A minibinder against a DUF2750 domain protein from Mucilaginibacter

The surface this binder covers, on a DUF2750 domain-containing protein from Mucilaginibacter, is a stretch of β-strands with neighbouring loops and a helix end. It mixes glutamates and glutamines with hydrophobic side chains and exposed backbone. The 93-residue binder meets it with its first two helices and the loop between them. All structures and binding changes here are computed, and none has been checked by experiment.

Target sequence: MESPEIVKHTWQQLVERLTTRFNSEGYQVVQFQHHDQVFGSCYIIWSNNQEALRLTWDGKECWFLLEETMLPISAQSPWQEIIVMPFDPDEHDALYAKTLIDDIMDSLE

Starting binder: HHEEEEEEELEEEYKEELLDLLSELRKLAAKSRKAMAGNIELAQKAFALREEWHNAKDNLLFADLSEEEAEEQFEIMENALAEIRALIAEAQQ

Structure prediction before any mutation:
């Protein structure tokens, strides 16, 4: 699998797993943005009535970053790290991606 | 070379301790989010304690600290975790 495609696939699987988990906890998707460039980043935000969670793929740093903040969401929101998972699209394969996703999901239990 | 083992050994020592503390913080944060749903006052207190934890971590990673100063940052982190545990217990009552 080409490097950009493995990142896209991993992102889609992670978003699906996280959305299912967060919906069950009362969160809903409130914002997302995607970029298709090699160094592009993308993010998705889930929120309930008091907190927000954000997943980011940083195409420059090559990591998945899960963060949290309290409402309201603004440009000045103090997003705090929950988990950072490096992912090297040139070196890591689908098995590593599955392990990364499982590790993120386990860290949220 | 300048990546010599002494620097790597010190970094590895901090890395192991920070990873253990981070694992605990993640578990407590997940518990906090569940236990404090619908209780914004407790959620805000727990969030502020996680901010304090992360500020201490940033000092350890990016500031030029003496050994004594580093020990103080680890103590701040441990105390924040203990306070978060107490808030979770309060929320579950």

Each step makes several replacements in the binder and is compared with the running best, initially the starting design.

The first step is Leu22→Ile + Arg26→Ser + Phe47→Tyr. In the first helix, Leu22 grazes target Ile82, while Arg26 hydrogen-bonds to the Ile82 backbone and leans on Ile83. Phe47, in the second helix, nestles against target Glu68, Thr69, Met70, Pro78 and Gln80. The predicted grip loosens sharply, and no reliable bound arrangement emerges. Serine is probably too short to stand in for arginine, and tyrosine's hydroxyl may crowd the ring's site.

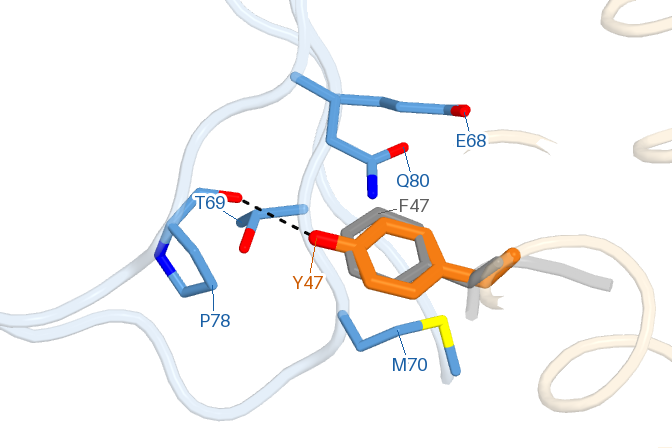
Phe47→Tyr beside target Glu68, Thr69, Met70, Pro78 and Gln80, with the old side chain gray, the new one orange and target residues blue. Only one of the repeated predictions is pictured each time, with dashes for its possible hydrogen bonds; the text goes by what most predictions agree on, which may be fewer bonds.

Next comes Arg26→Leu + Phe47→Trp + Arg50→Gln. Two of these positions we have just met; Arg50, on the second helix, forms a salt bridge with target Glu68. Our calculations indicate that the set strongly disfavors complex formation, leaving the binder's placement uncertain. Leucine cannot hydrogen-bond through its side chain, tryptophan needs more room and glutamine lacks the charge, so any could be responsible.

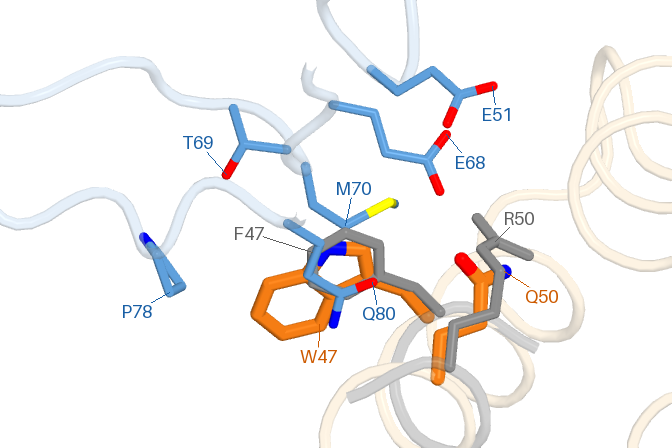
Phe47→Trp and Arg50→Gln with target Glu51, Glu68, Met70, Pro78 and Gln80.

In Ala30→Phe + Ala43→Val + Phe47→Val, the first-helix Ala30 rests on target Leu108, and the second-helix Ala43 lies at the fringe of target Gln50, Glu51 and Met70. Phe47 gives up its broad ring contact. The model says the interface weakens greatly, and cannot dock the variant convincingly. Enlarging the alanines may push the helices away, while valine probably underfills the ring's place.

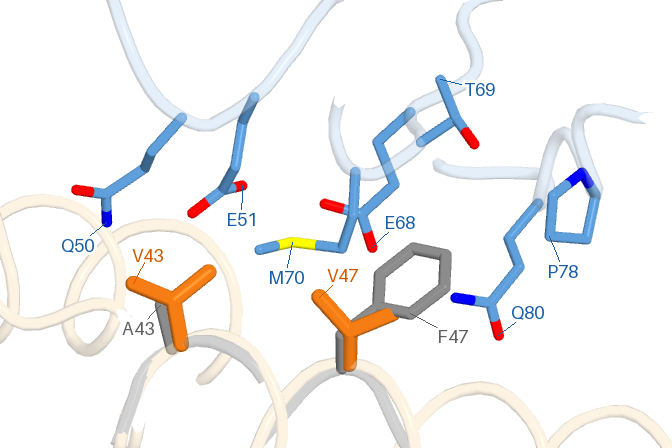
Phe47→Val and Ala43→Val, overlaid on the earlier pose, near target Gln50, Glu51, Glu68 and Met70.

Arg26→Trp + Met36→Ser + His54→Ala changes the arginine beside target Ile82 and two other backbone partners. Met36, ending the first helix, bonds through its main chain to target Gln50. His54, in the second, lies against target Gln80 and Glu81 and hydrogen-bonds to the latter's backbone. Should the binder carry these, its affinity is expected to fall steeply, with no dependable pose. Disturbing both attachments to the Glu81–Ile82 strand at once may be too much.

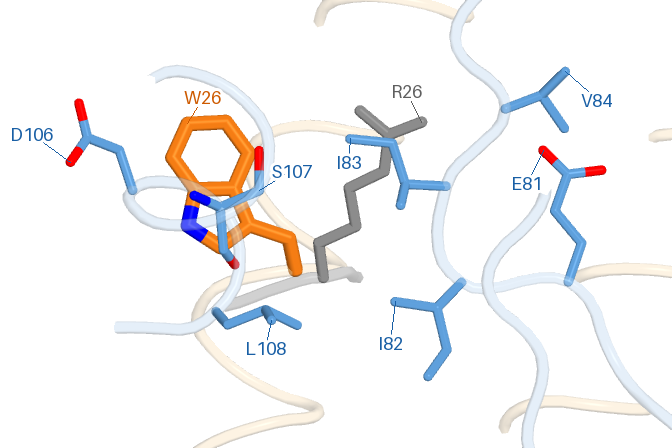
Arg26→Trp, overlaid on the earlier pose, near target Ile82, Ile83, Ser107 and Leu108.

Met36→Ser + Arg50→Gly involves the binder's links to target Gln50 and Glu68, respectively. The modelled grip slackens drastically, and the complex is poorly defined. Serine retains the main-chain atoms that made the first link, so I suspect the glycine, which removes the salt bridge and tends to destabilize a helix.

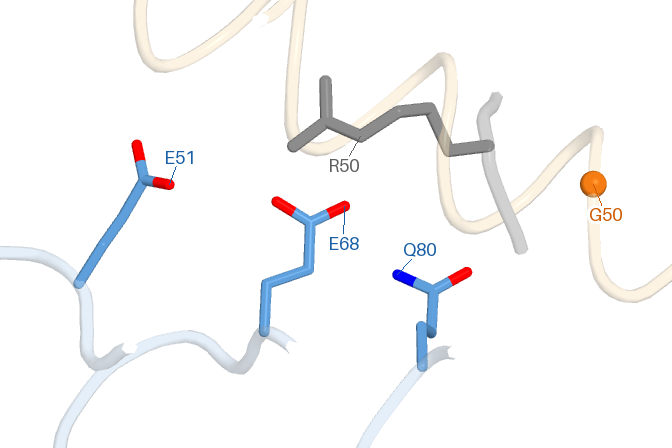
Arg50→Gly, overlaid on the earlier pose, with target Glu51, Glu68 and Gln80.

The following step is Gly38→Ser + Glu51→Ala. The loop's Gly38 makes a main-chain hydrogen bond to target Gln50, and the binder's own Glu51, on the second helix, rests against target Gln80. By our calculations the pair heavily disfavors the complex, and no trustworthy model results. The turn may need a backbone shape that glycine adopts most easily, and alanine offers Gln80 little surface.

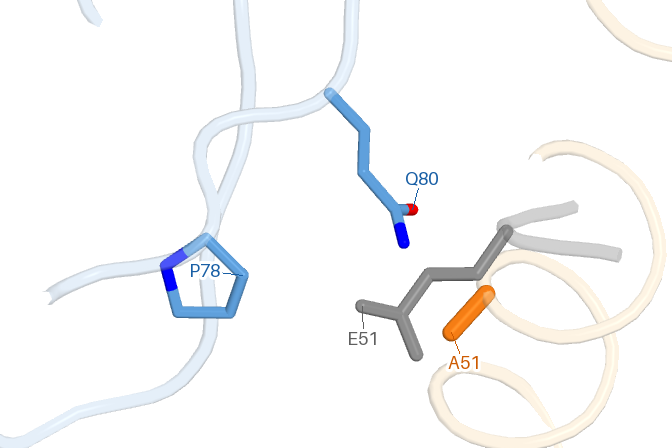
Binder Glu51→Ala beside target Pro78 and Gln80.

Met36→His + Phe47→Ala returns to the methionine by target Gln50 and the ring by Met70 and Pro78. The model predicts a far weaker interface, without a settled position for the binder. Removing the ring probably empties its broadest contact, though the histidine may contribute too.

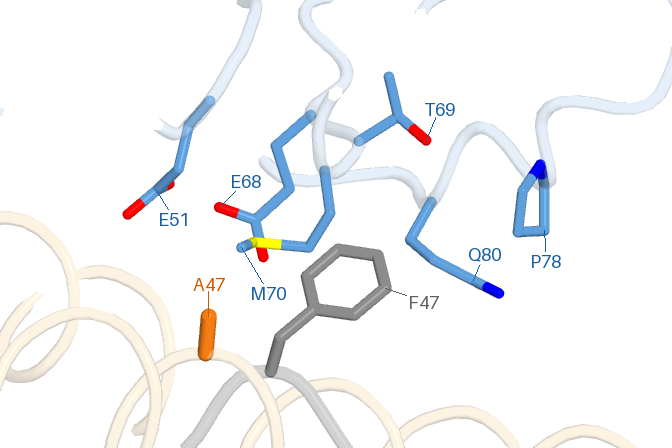
Phe47→Ala facing target Glu68, Thr69, Met70, Pro78 and Gln80.

With Asn39→Leu + Glu51→Lys, a loop asparagine that only brushes target Gln50 changes along with the binder glutamate on Gln80. Predicted affinity drops a long way, and the binding geometry becomes unreliable. A positive charge might seem welcome on an acidic surface, but this position faces a neutral glutamine. The asparagine may also help shape the turn.

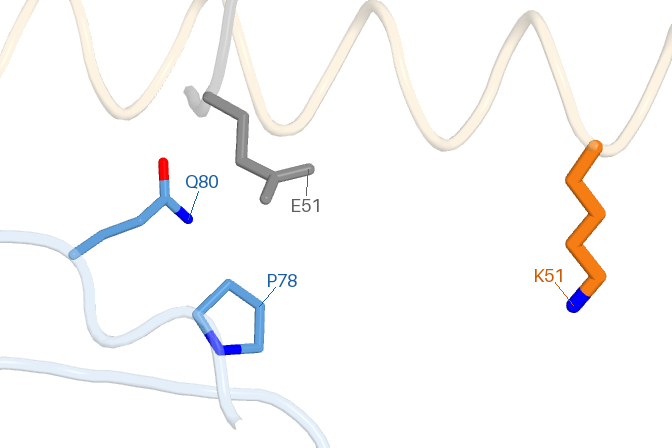
Binder Glu51→Lys, overlaid on the earlier pose, near target Pro78 and Gln80.

Then we have Leu10→Glu + Ala43→Val + His54→Tyr. Leu10, in the first helix, has no lasting target contact, Ala43 skims target Gln50, Glu51 and Met70, and His54 holds the Glu81 backbone. The computed grip is much looser, with no credible docking. Tyrosine may not fit the histidine's place, and the other replacements could upset the binder's helices.

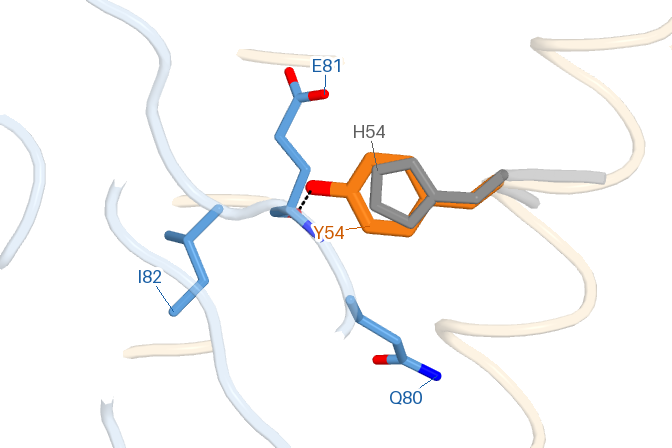
His54→Tyr next to target Gln80, Glu81 and Ile82.

Glu6→Ala + Ala37→Val + Glu51→Gln combines a first-helix residue clear of the target, a loop residue grazing target Gln50, and the binder glutamate on Gln80. Our calculations indicate that this favors complex formation, and it becomes the running best. Ala6 stays clear and Val37 still only grazes, but Gln51 keeps the packing and adds a main-chain hydrogen bond with Gln80. A neutral amide of the same length may seat this helix better than the alanine or lysine tried earlier, although no variant isolates its effect.

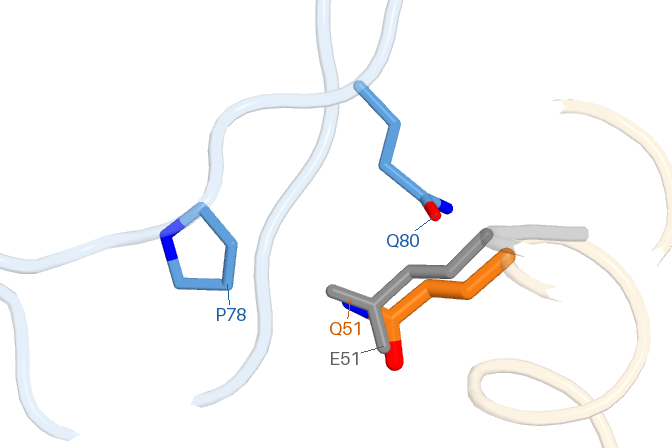
Binder Glu51→Gln beside target Pro78 and Gln80.

On that background comes Ala30→Val + Gln44→Arg + Arg50→Leu. Here Ala30 lightly touches target Leu108 and Glu109, the second-helix Gln44 lies on target Met70, and Arg50 pairs with target Glu51 and Glu68. The model says the interface weakens greatly. Val30 settles against Leu108, but Arg44 only skims Met70 and Leu71, and Leu50 hardly reaches Glu68 or Gln80. Binder Arg33 swaps Glu68 for Glu25, and Arg26 loses its hydrogen bond. Leaving Glu68 without either arginine probably outweighs the gains, which include binder Lys34 bonding to the Leu108 backbone and Ala43 meeting Met70.

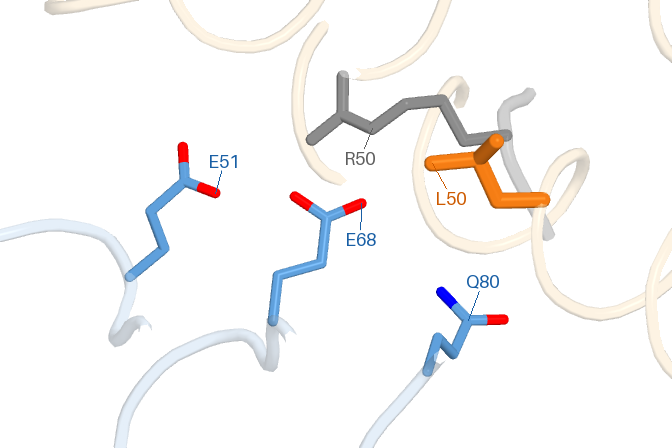
Arg50→Leu facing target Glu51, Glu68 and Gln80.

Arg26→Glu + Arg33→Gln + Ile40→Leu alters the arginine on target Ile82, the first-helix arginine paired with Glu68, and a second-helix isoleucine resting on Gln50. Should the binder carry them, its expected affinity falls far, and its placement is unresolved. Removing two positive charges and adding a negative one probably suits this acidic face badly.

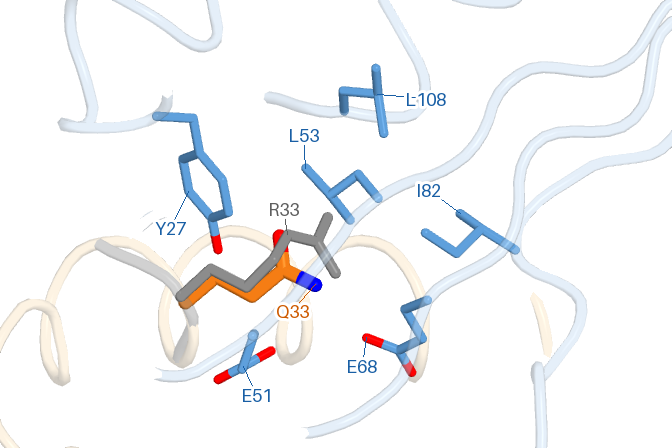
Arg33→Gln, overlaid on the earlier pose, near target Tyr27, Leu53 and Glu68.

Tyr14→Asp + Trp53→Phe changes an aromatic residue in each of the binder's first two helices, neither in sustained contact with the target. The predicted grip tightens, and this variant becomes the running best. The new residues also stay off the target, and Arg50 loses its salt bridge to target Glu51. The contacts do not explain the gain; an effect on the binder's own fold is possible.

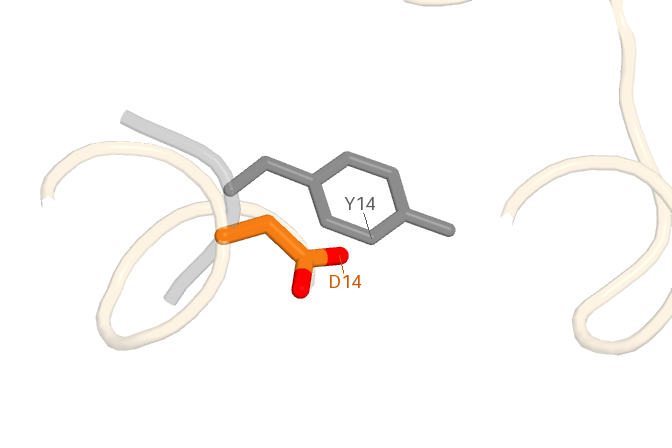
Tyr14→Asp, with no target residue near enough to be drawn.

In Lys34→Ala + Asn39→Gln, the first-helix lysine just reaches target Glu25 and Leu108, and the loop asparagine just reaches Gln50. Our calculations have the pair strongly disfavoring the complex, with no well-defined pose. Such light contacts hardly account for that, though lost positive charge or an altered turn might.

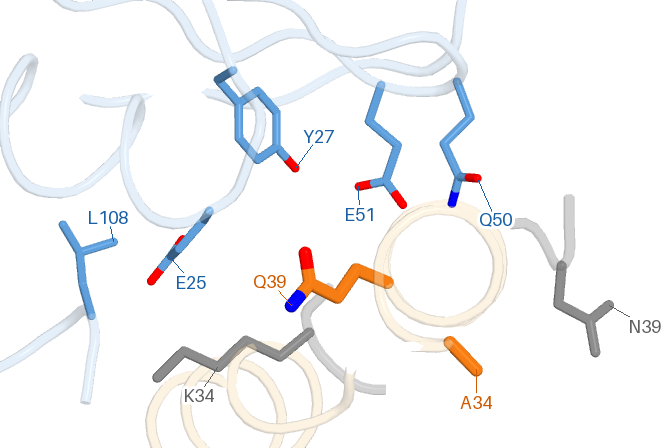
Lys34→Ala and Asn39→Gln, overlaid on the earlier pose, near target Glu25, Gln50 and Leu108.

Arg33→Tyr + Val37→Tyr + Phe47→Met takes in a salt bridge to target Glu68, a glancing contact with Gln50 and the ring against Met70 and Pro78. The modelled interface is far weaker, and the binder finds no convincing seat. Tyrosine cannot supply the charge, and flexible methionine is probably a poor substitute for a flat ring.

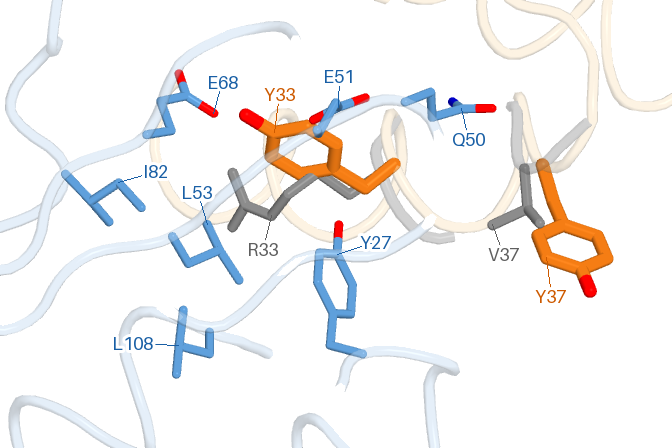
Arg33→Tyr and Val37→Tyr, overlaid on the earlier pose, near target Tyr27, Gln50, Leu53 and Glu68.

Next is Ala30→Arg + Gln44→Leu. In the running best, Ala30 sits on target Leu108 and Gln44 brushes Met70. With these replacements, affinity is predicted to fall, though less severely than in the earlier losses. Yet Leu44 packs against Met70, and Arg30 forms salt bridges with Glu25 and Glu109 and hydrogen-bonds to the Leu108 and Glu109 backbone. Binder Arg50 and Lys57 also pair with target Glu51 and Glu81. Arg30 does approach the target's Arg21, and that repulsion, or the cost of confining a long side chain, may outweigh the additions.

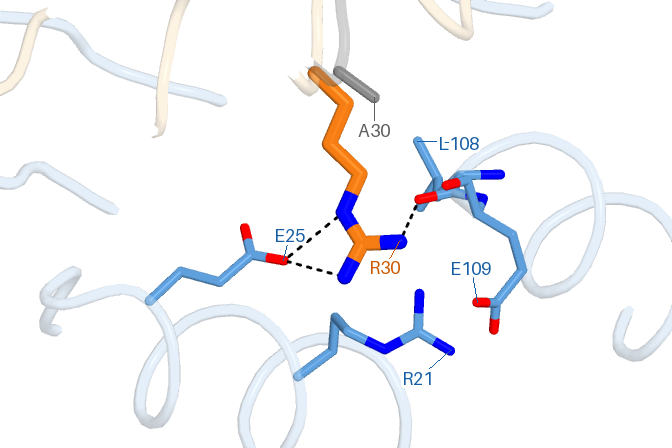
Arg30, from Ala30→Arg, among target Arg21, Glu25, Leu108 and Glu109.

Gln44→Tyr + Arg50→Lys + His54→Ile changes the second-helix residues that brush target Met70, pair with Glu68 and bond to the Glu81 backbone. The computed grip neither tightens nor loosens appreciably, so the running best stays. Tyr44 lies on Met70 and bonds to the Leu71 backbone, Lys50 preserves the Glu68 salt bridge, and both Lys50 and Ile54 rest against Gln80. Elsewhere, binder Ala29 meets Ile82, Lys34 bonds to the Leu108 backbone, and Arg33 moves from Glu68 to Glu25, while Arg26 loses its hydrogen bond and Phe47 its contact with Glu68. The retained charge and new packing plausibly offset the losses.

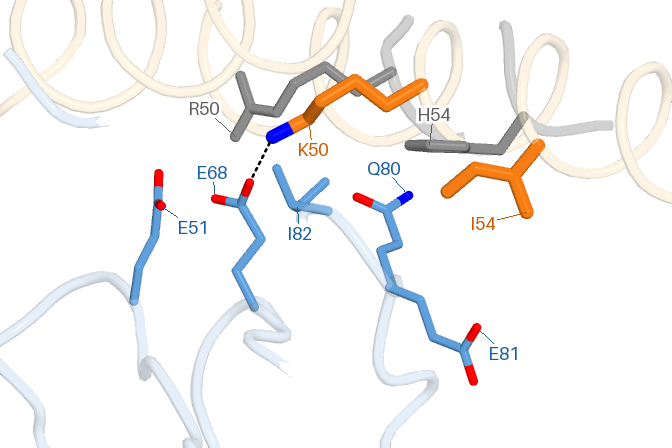
Arg50→Lys and His54→Ile with target Glu51, Glu68, Gln80, Glu81 and Ile82.

The best design overall carries Glu6→Ala + Tyr14→Asp + Ala37→Val + Glu51→Gln + Trp53→Phe. It is predicted to bind better than the start, with a confidently modelled interface.

Final binder: HHEEEAEEELEEEDKEELLDLLSELRKLAAKSRKAMVGNIELAQKAFALRQEFHNAKDNLLFADLSEEEAEEQFEIMENALAEIRALIAEAQQ

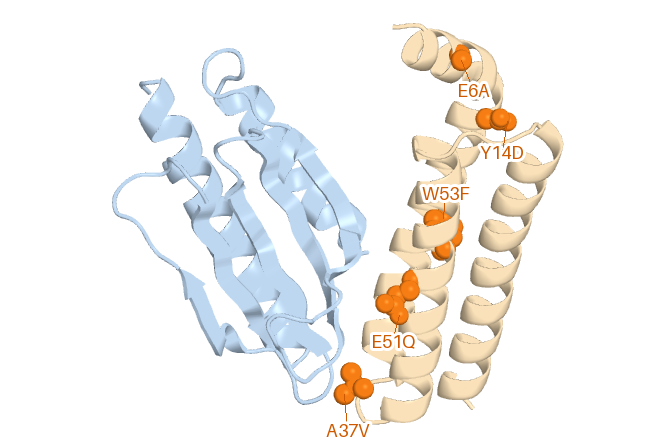
The final complex, with the target pale blue, the binder pale orange and side chains that differ from the start as orange spheres.

Since replacements always came in groups, what this target wants is an inference. The predictions favor phenylalanine at binder position 47, against target Met70, Pro78 and their neighbours; every variant with something else there fares much worse. They favor positive charge facing target Glu68, from Arg33 and from arginine or possibly lysine at 50. Along the target's Gln80–Ile83 stretch, they favor Arg26, a neutral glutamine at 51 and histidine at 54, though isoleucine there is tolerated in one combination.

They also favor a small alanine at 30 against target Leu108, and keeping Met36, Gly38, Asn39 and Ile40 around target Gln50. The changes to avoid are stripping positive charge from this face, resizing the phenylalanine, and enlarging the alanines at 30 and 43, since extra contacts alone do not bring better predicted binding.